Q: What surface does this antibody cover on its target, a DUF4219 domain-containing protein from Malvoideae?

Target: MASSNAPSTCVPILTGIHYHVWAVKMKVYLRSLGLWKVVETDEEPSALSANPTLVQLKAYDEEMLKKDRALTCIHSGLAYHIFTSIMDLETPKGVWDKLKENMKEVI

Starting antibody: VH: QVQLQQPGSELVRPGASVKLSCKASGYWKAILRMHWVKQRPGQGLEWIGNIWRPYRIANYNEKFKRKATLTVDTSSNTAYMELSSLTSEDSAVYFCTVRNHYYWGQGTSVTVSS VL: DVVMTQTPLSLPVSLGDQASISCRSSQSLLDKNKNSRRHWYLQKPGQSPKLLIYKASNRFSGVPDRFSGSGSGTDFTLKISRVEAEDLGVYFCSQKFKMLFTFGGGTKLEIK

Computed backbone of the complex, before any changes:
């Protein structure tokens, strides 16, 4: 009988060491969800026309929400003290870049 | 589409408290932050604070830190703001917003009257 | 603290005029992302504010192309190329600095 005791393998936890390993795994995870682009570039969808259909409005709203989804994924991969140090940043790109700048690899 | 439902008005006495609600429909689980904004009659807009829905962590404008308390109830898809020790200065319309003010509720008019 | 100074406070116009509204932040956002934190709203009487321009220059869904926005240093500007009756109301700018959201004091666009 197979047991599924896997931890949350989709979201690695950054504790302050091994940043480069965490970054590779988190990037792959975000790519697998179609979310890496909004982390890398902070892009938003193109503006809607003046009279969009309901389908177009829904698609636009879902693309706009990708940033919050990406941000939540990154947050869930952070130890609490790291999360509180960056929680004022509003975009997944802002958080990603700040973590890259702030993380010190122990030599 | 997220739609934000707020009660139209509240009449309250000085010194009392009031708890304002903002019920979200649509993509509740995708809403990361919910904000509250005050507008006195004929006046500008003041940001009160926000709450991070999944984390229940509230951040406040220092001006309102002793006035407002922000909470969420995931079971009802509702954000709340409690205003305490009400005075006439608290008579205003209070809006909830999402997506850092991309979408606004219709607001609740609070009247503090003796 | 960040103070947003919005000018003018009242802008009387004739229909068809060009209108220009400015906001100035007391805190310079010296990084390249300053425009991503700057937005414009219109509030018509009895209504909630509605987003017009996000990230300083992008028109929100359903906003006519007669509205345009730009940013420069501590200042950012909203322009209406030809004012129509439906454009009347109070305009607000906004900016985020760190955790704080700040709104300008408003500009009432009204008929002369």
């Amino acid at each position: 009988m197979a047991s599924s005791n896997a931890p949350s393998t989709c979201v690695p936890i950054l504790t302050g060491i091994h940043y480069h390993v965490w970054a590779v795994k988190m990037k792959v995870y975000l790519r697998s969800l179609g979310l890496w682009k909004v982390v890398e570039t902070d892009e938003e969808p193109s503006a809607l026309s003046a009279n969009p259909t309901l389908v177009q409005l829904k698609a636009y709203d879902e693309e706009m929400l990708k940033k919050d989804r990406a941000l939540t994924c990154i947050h869930s991969g952070l130890a609490y003290h790291i999360f509180t140090s960056i929680m004022d940043l509003e975009t997944p790109k802002g958080v990603w870049d700040k973590l890259k700048e702030n993380m010190k690899e122990v030599i | 589409q997220v739609q934000l439902q707020q009660p139209g008005s509240e009449l309250v006495r000085p010194g009392a408290s009031v708890k304002l609600s903002c019920k979200a429909s649509g993509y509740w689980k995708a809403i990361l932050r919910m904000h509250w904004v005050k507008q006195r009659p004929g006046q500008g807009l003041e940001w009160i604070g926000n709450i991070w829905r999944p984390y229940r962590i509230a951040n406040y404008n220092e001006k309102f830190k002793r006035k407002a308390t922000l909470t969420v109830d995931t079971s009802s898809n509702t954000a709340y703001m409690e205003l305490s020790s009400l005075t006439s200065e608290d008579s205003a319309v209070y809006f909830c917003t999402v997506r850092n003010h991309y979408y606004w509720g219709q607001g609740t008019s609070v009247t503090v009257s003796s | 603290d960040v103070v947003m100074t919005q000018t003018p406070l009242s802008l009387p116009v004739s229909l068809g005029d060009q209108a220009s509204i400015s906001c100035r932040s007391s805190q310079s956002l010296l990084d390249k992302n300053k425009n991503s934190r700057r937005h414009w709203y219109l509030q018509k009487p009895g209504q909630s504010p509605k987003l017009l321009i996000y990230k300083a220059s992008n028109r929100f869904s359903g906003v006519p192309d007669r509205f345009s926005g730009s940013g420069s240093g501590t200042d950012f500007t909203l322009k209406i190329s030809r004012v129509e009756a439906e454009d009347l109301g109070v305009y607000f700018c906004s900016q985020k600095f760190k955790m704080l959201f700040t709104f300008g004091g408003g500009t009432k666009l009204e008929i002369k």

A: A largely helical face. The target's acidic Glu44, Asp61, Asp68 and Glu90 lie among its hydrophobic Met64, Leu65, Leu71 and Phe83. Numbering is sequential along each chain. All structures and outcomes here come from computation, not experiment.

Q: Heavy-chain A30Y+Y55F+I57L: keep or toss, binding-wise?

A: Keep; predicted binding improves, and this becomes the parent sequence. The pose shifts, with heavy-chain position 30 leaving the target's Leu65 for Arg69 and Thr72. Heavy-chain Phe55, lacking a hydroxyl, gives up a hydrogen bond to target His75 and rests against Ala79, Tyr80 and Phe83, while heavy-chain Leu57 reaches Met87. Better hydrophobic packing may be the reason, but no single change can be credited.

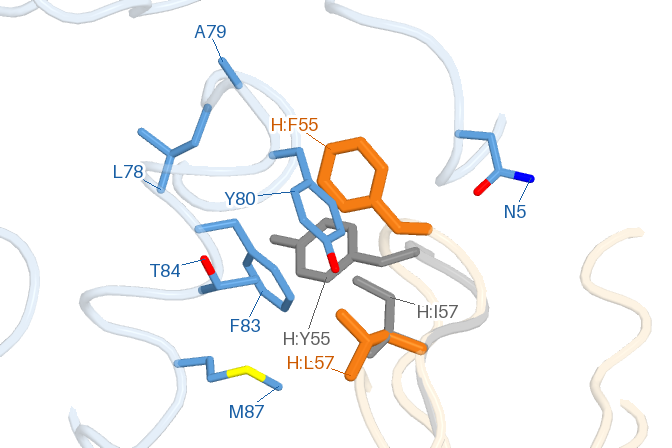
Heavy-chain Y55F+I57L near target Tyr80, Phe83 and Met87, the old binder overlaid on the new pose, with old side chains gray, new ones orange and target residues blue. Each close-up shows one of several predicted models, with close polar atoms joined by dashes; a bond that most other predictions lack is treated as absent in the text.

Q: Does heavy-chain F55S bind less or more avidly than the parent sequence?

A: Far less avidly, by prediction, and no reliable pose emerges. Serine is probably too small and polar to replace the ring against the target's Ala79, Tyr80 and Phe83.

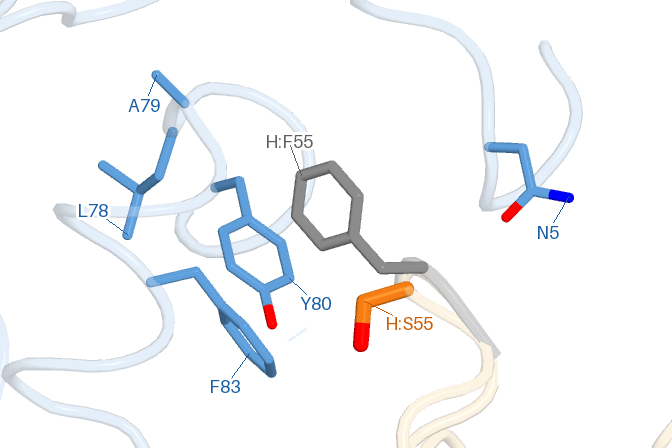
Heavy-chain F55S overlaid on the parent pose, near target Ala79, Tyr80 and Phe83.

Q: Would swapping in heavy-chain N100R improve our hit?

A: No, a predicted setback. In CDR-H3, asparagine's hydrogen bond to the target's Glu90 becomes a salt bridge plus a backbone hydrogen bond. That looks favorable, so the contacts leave the loss unexplained.

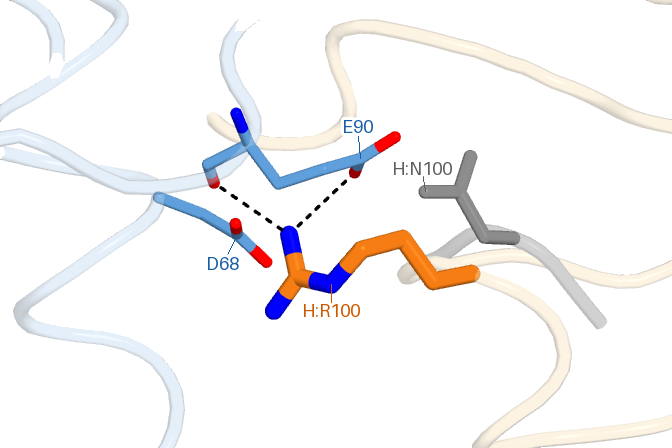
Heavy-chain N100R with target Asp68 and Glu90.

Q: Heavy-chain W52F: keep or toss?

A: Toss; predicted binding worsens sharply, with no trustworthy pose. This CDR-H2 tryptophan spans the target's His75, Phe83 and Met87, and a smaller ring may cover too little in this parent sequence.

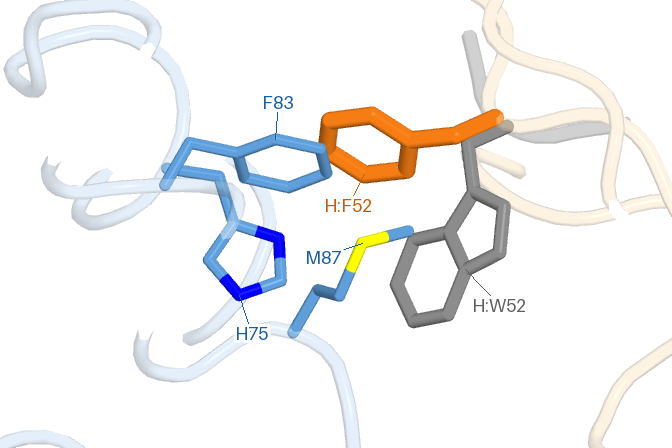
Heavy-chain W52F overlaid on the parent pose, near target His75, Phe83 and Met87.

Q: Is heavy-chain L32P+N100R a less or more avid binder?

A: More avid in the model, so both changes carry forward. In CDR-H1, proline touches the target's Asp68 and Leu71, where leucine touches Leu71 and Thr72. Heavy-chain Arg100 now pairs with target Asp68 instead of Glu90. Since N100R alone loses ground, the proline seems to matter, perhaps by reshaping its loop, though it is not tried alone.

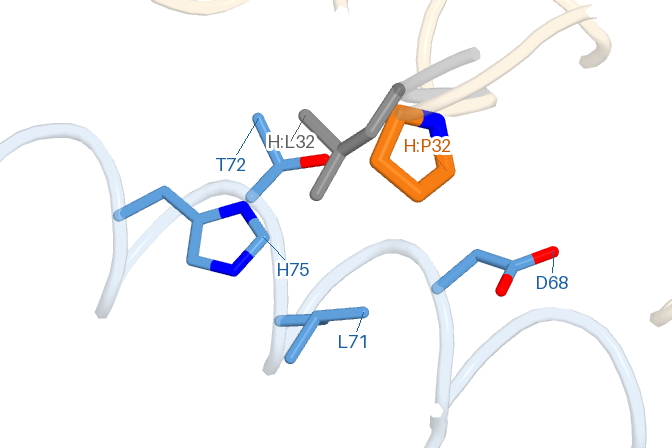
Heavy-chain L32P beside target Asp68, Leu71 and Thr72.

Q: Would heavy-chain N59W with light-chain S61I+K96A improve our hit?

A: No, the prediction is a step back. Light-chain Ile61 adds contact with the target's Leu57, and heavy-chain Trp59, like asparagine, only grazes Met87. Light-chain Ala96 forfeits lysine's salt bridge to target Glu90 and its hydrogen bond to the Asp88 backbone, a plausible cost.

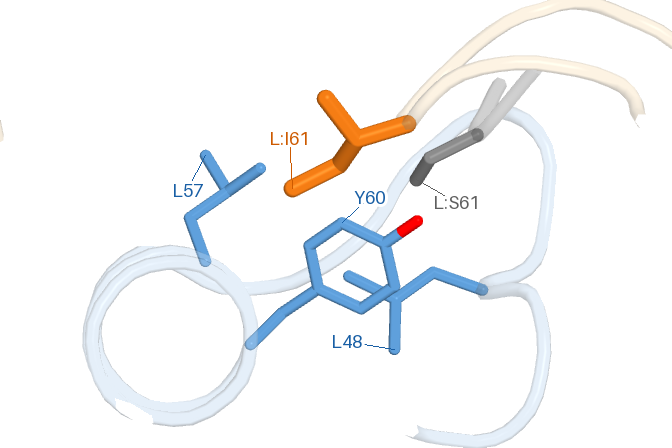
Light-chain S61I among target Leu48, Leu57 and Tyr60.

Q: Keep or toss heavy-chain F55M with light-chain Y54H?

A: Toss; computed binding worsens. Methionine retains only Phe83 of the ring's target partners, and neighboring heavy-chain Pro54 loses His75 and Phe83. The shorter light-chain histidine drops tyrosine's hydrogen bond to target Glu44. Either change could be responsible.

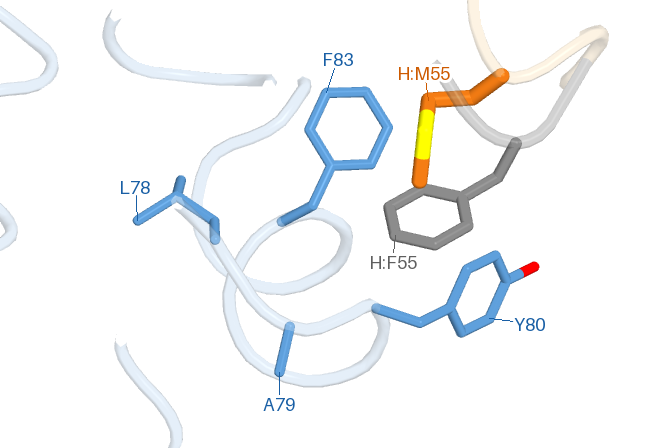
Heavy-chain F55M near target Ala79, Tyr80 and Phe83.

Q: Does heavy-chain R33I bind less or more avidly?

A: More avidly, the model predicts, making it the new parent sequence. A salt bridge to the target's Glu90 gives way to simple packing, and heavy-chain Trp52 now reaches Glu90 too. With light-chain Lys96 already supplying a positive charge there, a compact side chain may fit better than a second cation.

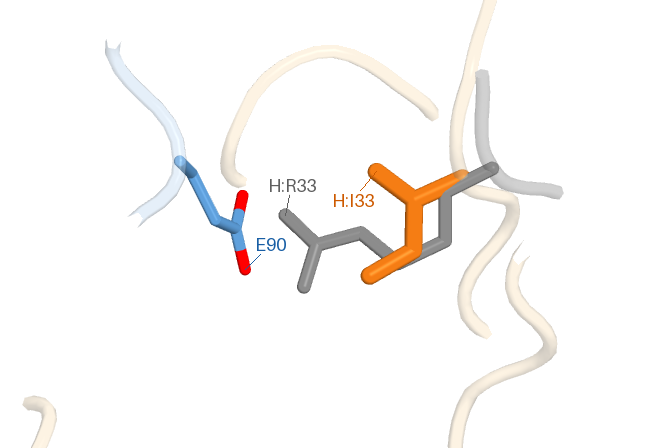
Heavy-chain R33I beside target Glu90.

Q: Would heavy-chain L57V with light-chain M99L be an improvement?

A: No, it is predicted to be a lateral move, so the parent sequence stays. The valine loses the target's Tyr80 but holds Phe83 and Met87; the leucine loses Met87 but holds Asp88. Modest hydrophobic trimming seems tolerated here.

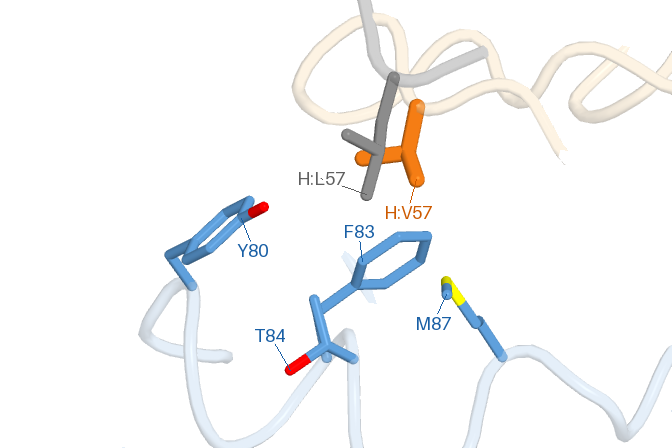
Heavy-chain L57V near target Tyr80, Phe83 and Met87.

Q: Heavy-chain Y27W+I33V+F55M: keep or toss?

A: Toss; modelled binding falls steeply. Heavy-chain Trp27 adds the target's Glu62 to its Leu65 contact, but heavy-chain Val33 falls short of Glu90, and methionine again misses Ala79 and Tyr80. Thinner packing at those two sites probably outweighs the addition.

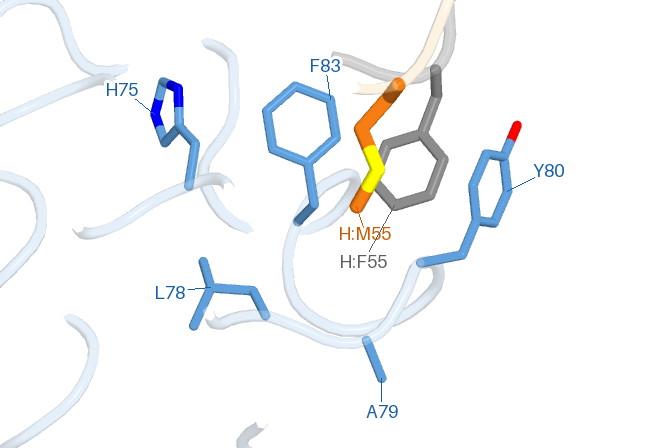
Heavy-chain F55M with target His75, Ala79, Tyr80 and Phe83.

Q: Does heavy-chain L57I+R99S bind less or more avidly?

A: More avidly by prediction, and both changes join the parent sequence. The restored isoleucine meets the same target residues as leucine: Tyr80, Phe83 and Met87. In CDR-H3, serine replaces arginine's salt bridge to target Asp68 with a hydrogen bond and gives up Met64 and Leu65. Meanwhile heavy-chain Tyr103 bonds to target Asp61, and light-chain Phe60 meets Tyr60. Less bulk may let these neighbors settle closer, though the two changes are not separated.

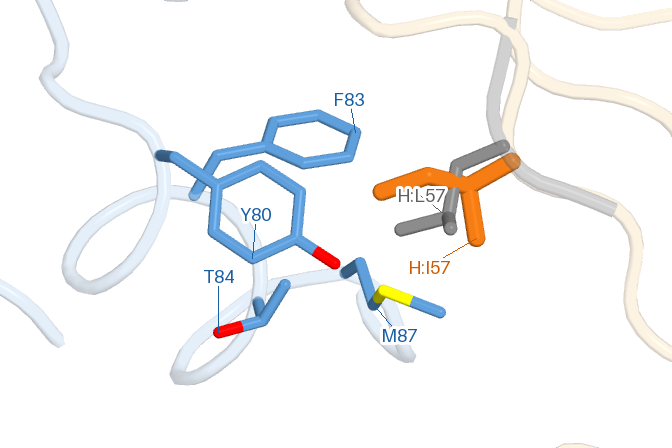
Heavy-chain L57I near target Tyr80, Phe83 and Met87.

Q: Would swapping in light-chain L29H improve our hit?

A: No, a sideways step in the model, and it is not adopted. Neither side chain at this CDR-L1 position steadily touches the target. A hydrogen bond appears between heavy-chain Tyr102 and target Glu44, without evident benefit.

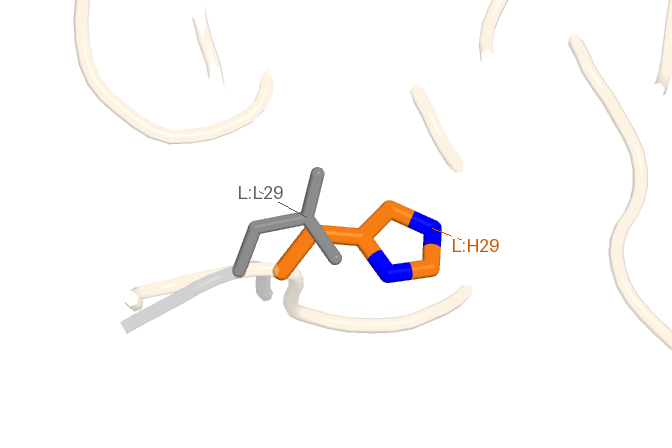
Light-chain L29H, with no target residue close enough to draw.

Q: Keep or toss heavy-chain F55M+S99D?

A: Toss; predicted binding is much worse, and no dependable pose is found. The ring against the target's Ala79, Tyr80 and Phe83 is gone, and aspartate puts a negative charge where serine bonds to target Asp68. Repulsion could compound poorer packing.

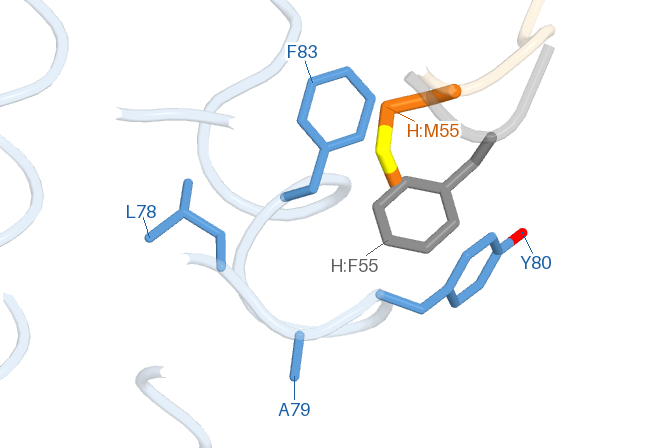
Heavy-chain F55M overlaid on the parent pose, near target Ala79, Tyr80 and Phe83.

Q: Is heavy-chain I33S+W52F less or more avid?

A: About equally avid, as computed, so the parent sequence stands. Serine loses isoleucine's faint touch on the target's Glu90. Phenylalanine holds Phe83 and Met87 but sheds Leu71, His75, Glu90 and a hydrogen bond to the Met87 backbone. The contacts do not explain why W52F is tolerated now; its cost apparently depends on the surrounding sequence.

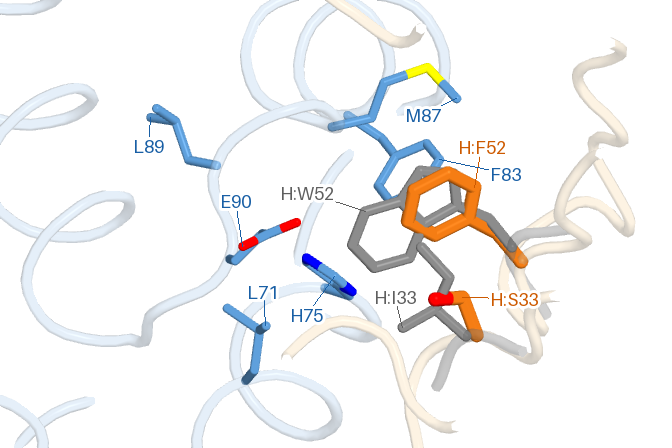
Heavy-chain W52F+I33S near target His75, Phe83, Met87 and Glu90.

Q: Would heavy-chain R53Y with light-chain L29H+R37Y improve our hit?

A: No, another predicted draw, also set aside. Light-chain Tyr37 only brushes the target's Glu90, and the other two positions make no lasting contact before or after. Light-chain Lys96 loses its Glu90 salt bridge, perhaps offset by new packing from heavy-chain Ile33 and Trp52.

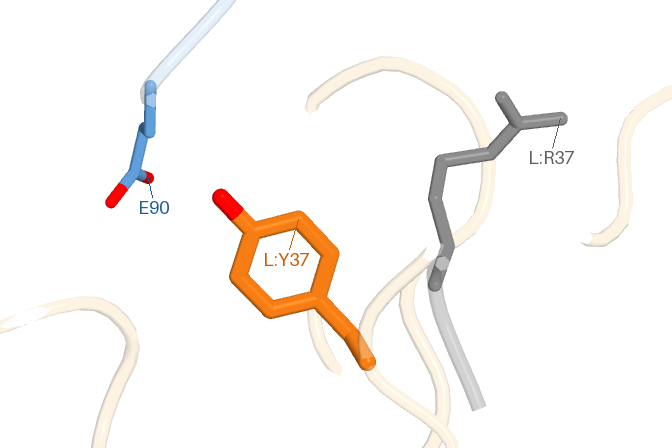
Light-chain R37Y near target Glu90.

Q: Which design is best overall?

A: The mutant carrying heavy-chain A30Y+L32P+R33I+Y55F+R99S+N100R, with the light chain unchanged. It is predicted to bind far better than the start, with a confidently modelled interface.

Final antibody: VH: QVQLQQPGSELVRPGASVKLSCKASGYWKYIPIMHWVKQRPGQGLEWIGNIWRPFRIANYNEKFKRKATLTVDTSSNTAYMELSSLTSEDSAVYFCTVSRHYYWGQGTSVTVSS VL: DVVMTQTPLSLPVSLGDQASISCRSSQSLLDKNKNSRRHWYLQKPGQSPKLLIYKASNRFSGVPDRFSGSGSGTDFTLKISRVEAEDLGVYFCSQKFKMLFTFGGGTKLEIK

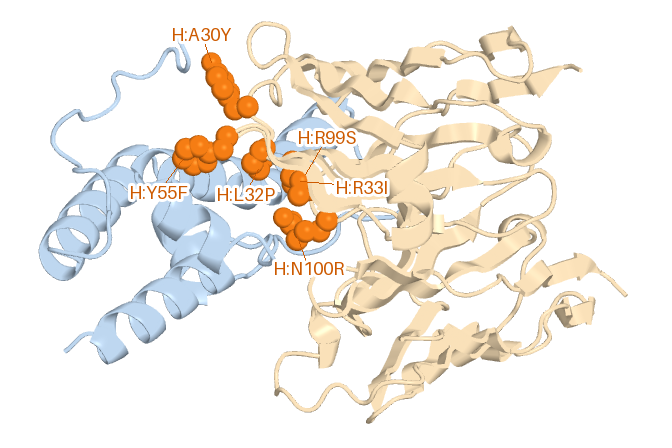
The final complex, target pale blue and binder pale orange, with side chains that differ from the start as orange spheres.

Q: What does this target want from a binder?

A: The predictions favor hydrophobic cover over the target's Ala79, Tyr80, Phe83 and Met87: phenylalanine at heavy-chain 55, a branched aliphatic residue at 57, and tryptophan as the safer choice at 52. Around target Asp68, they favor heavy-chain Pro32 together with Arg100, and a small, neutral hydrogen-bonding residue at 99. Target Glu90 suits isoleucine over arginine at heavy-chain 33, while light-chain Lys96 and Lys55 supply salt bridges to target Glu90 and Glu44, respectively.

Avoid serine at heavy-chain 55, and probably methionine there or aspartate at 99, although those two appear only alongside other changes. Changes away from the contact surface offer little, and an extra salt bridge does not guarantee better predicted binding.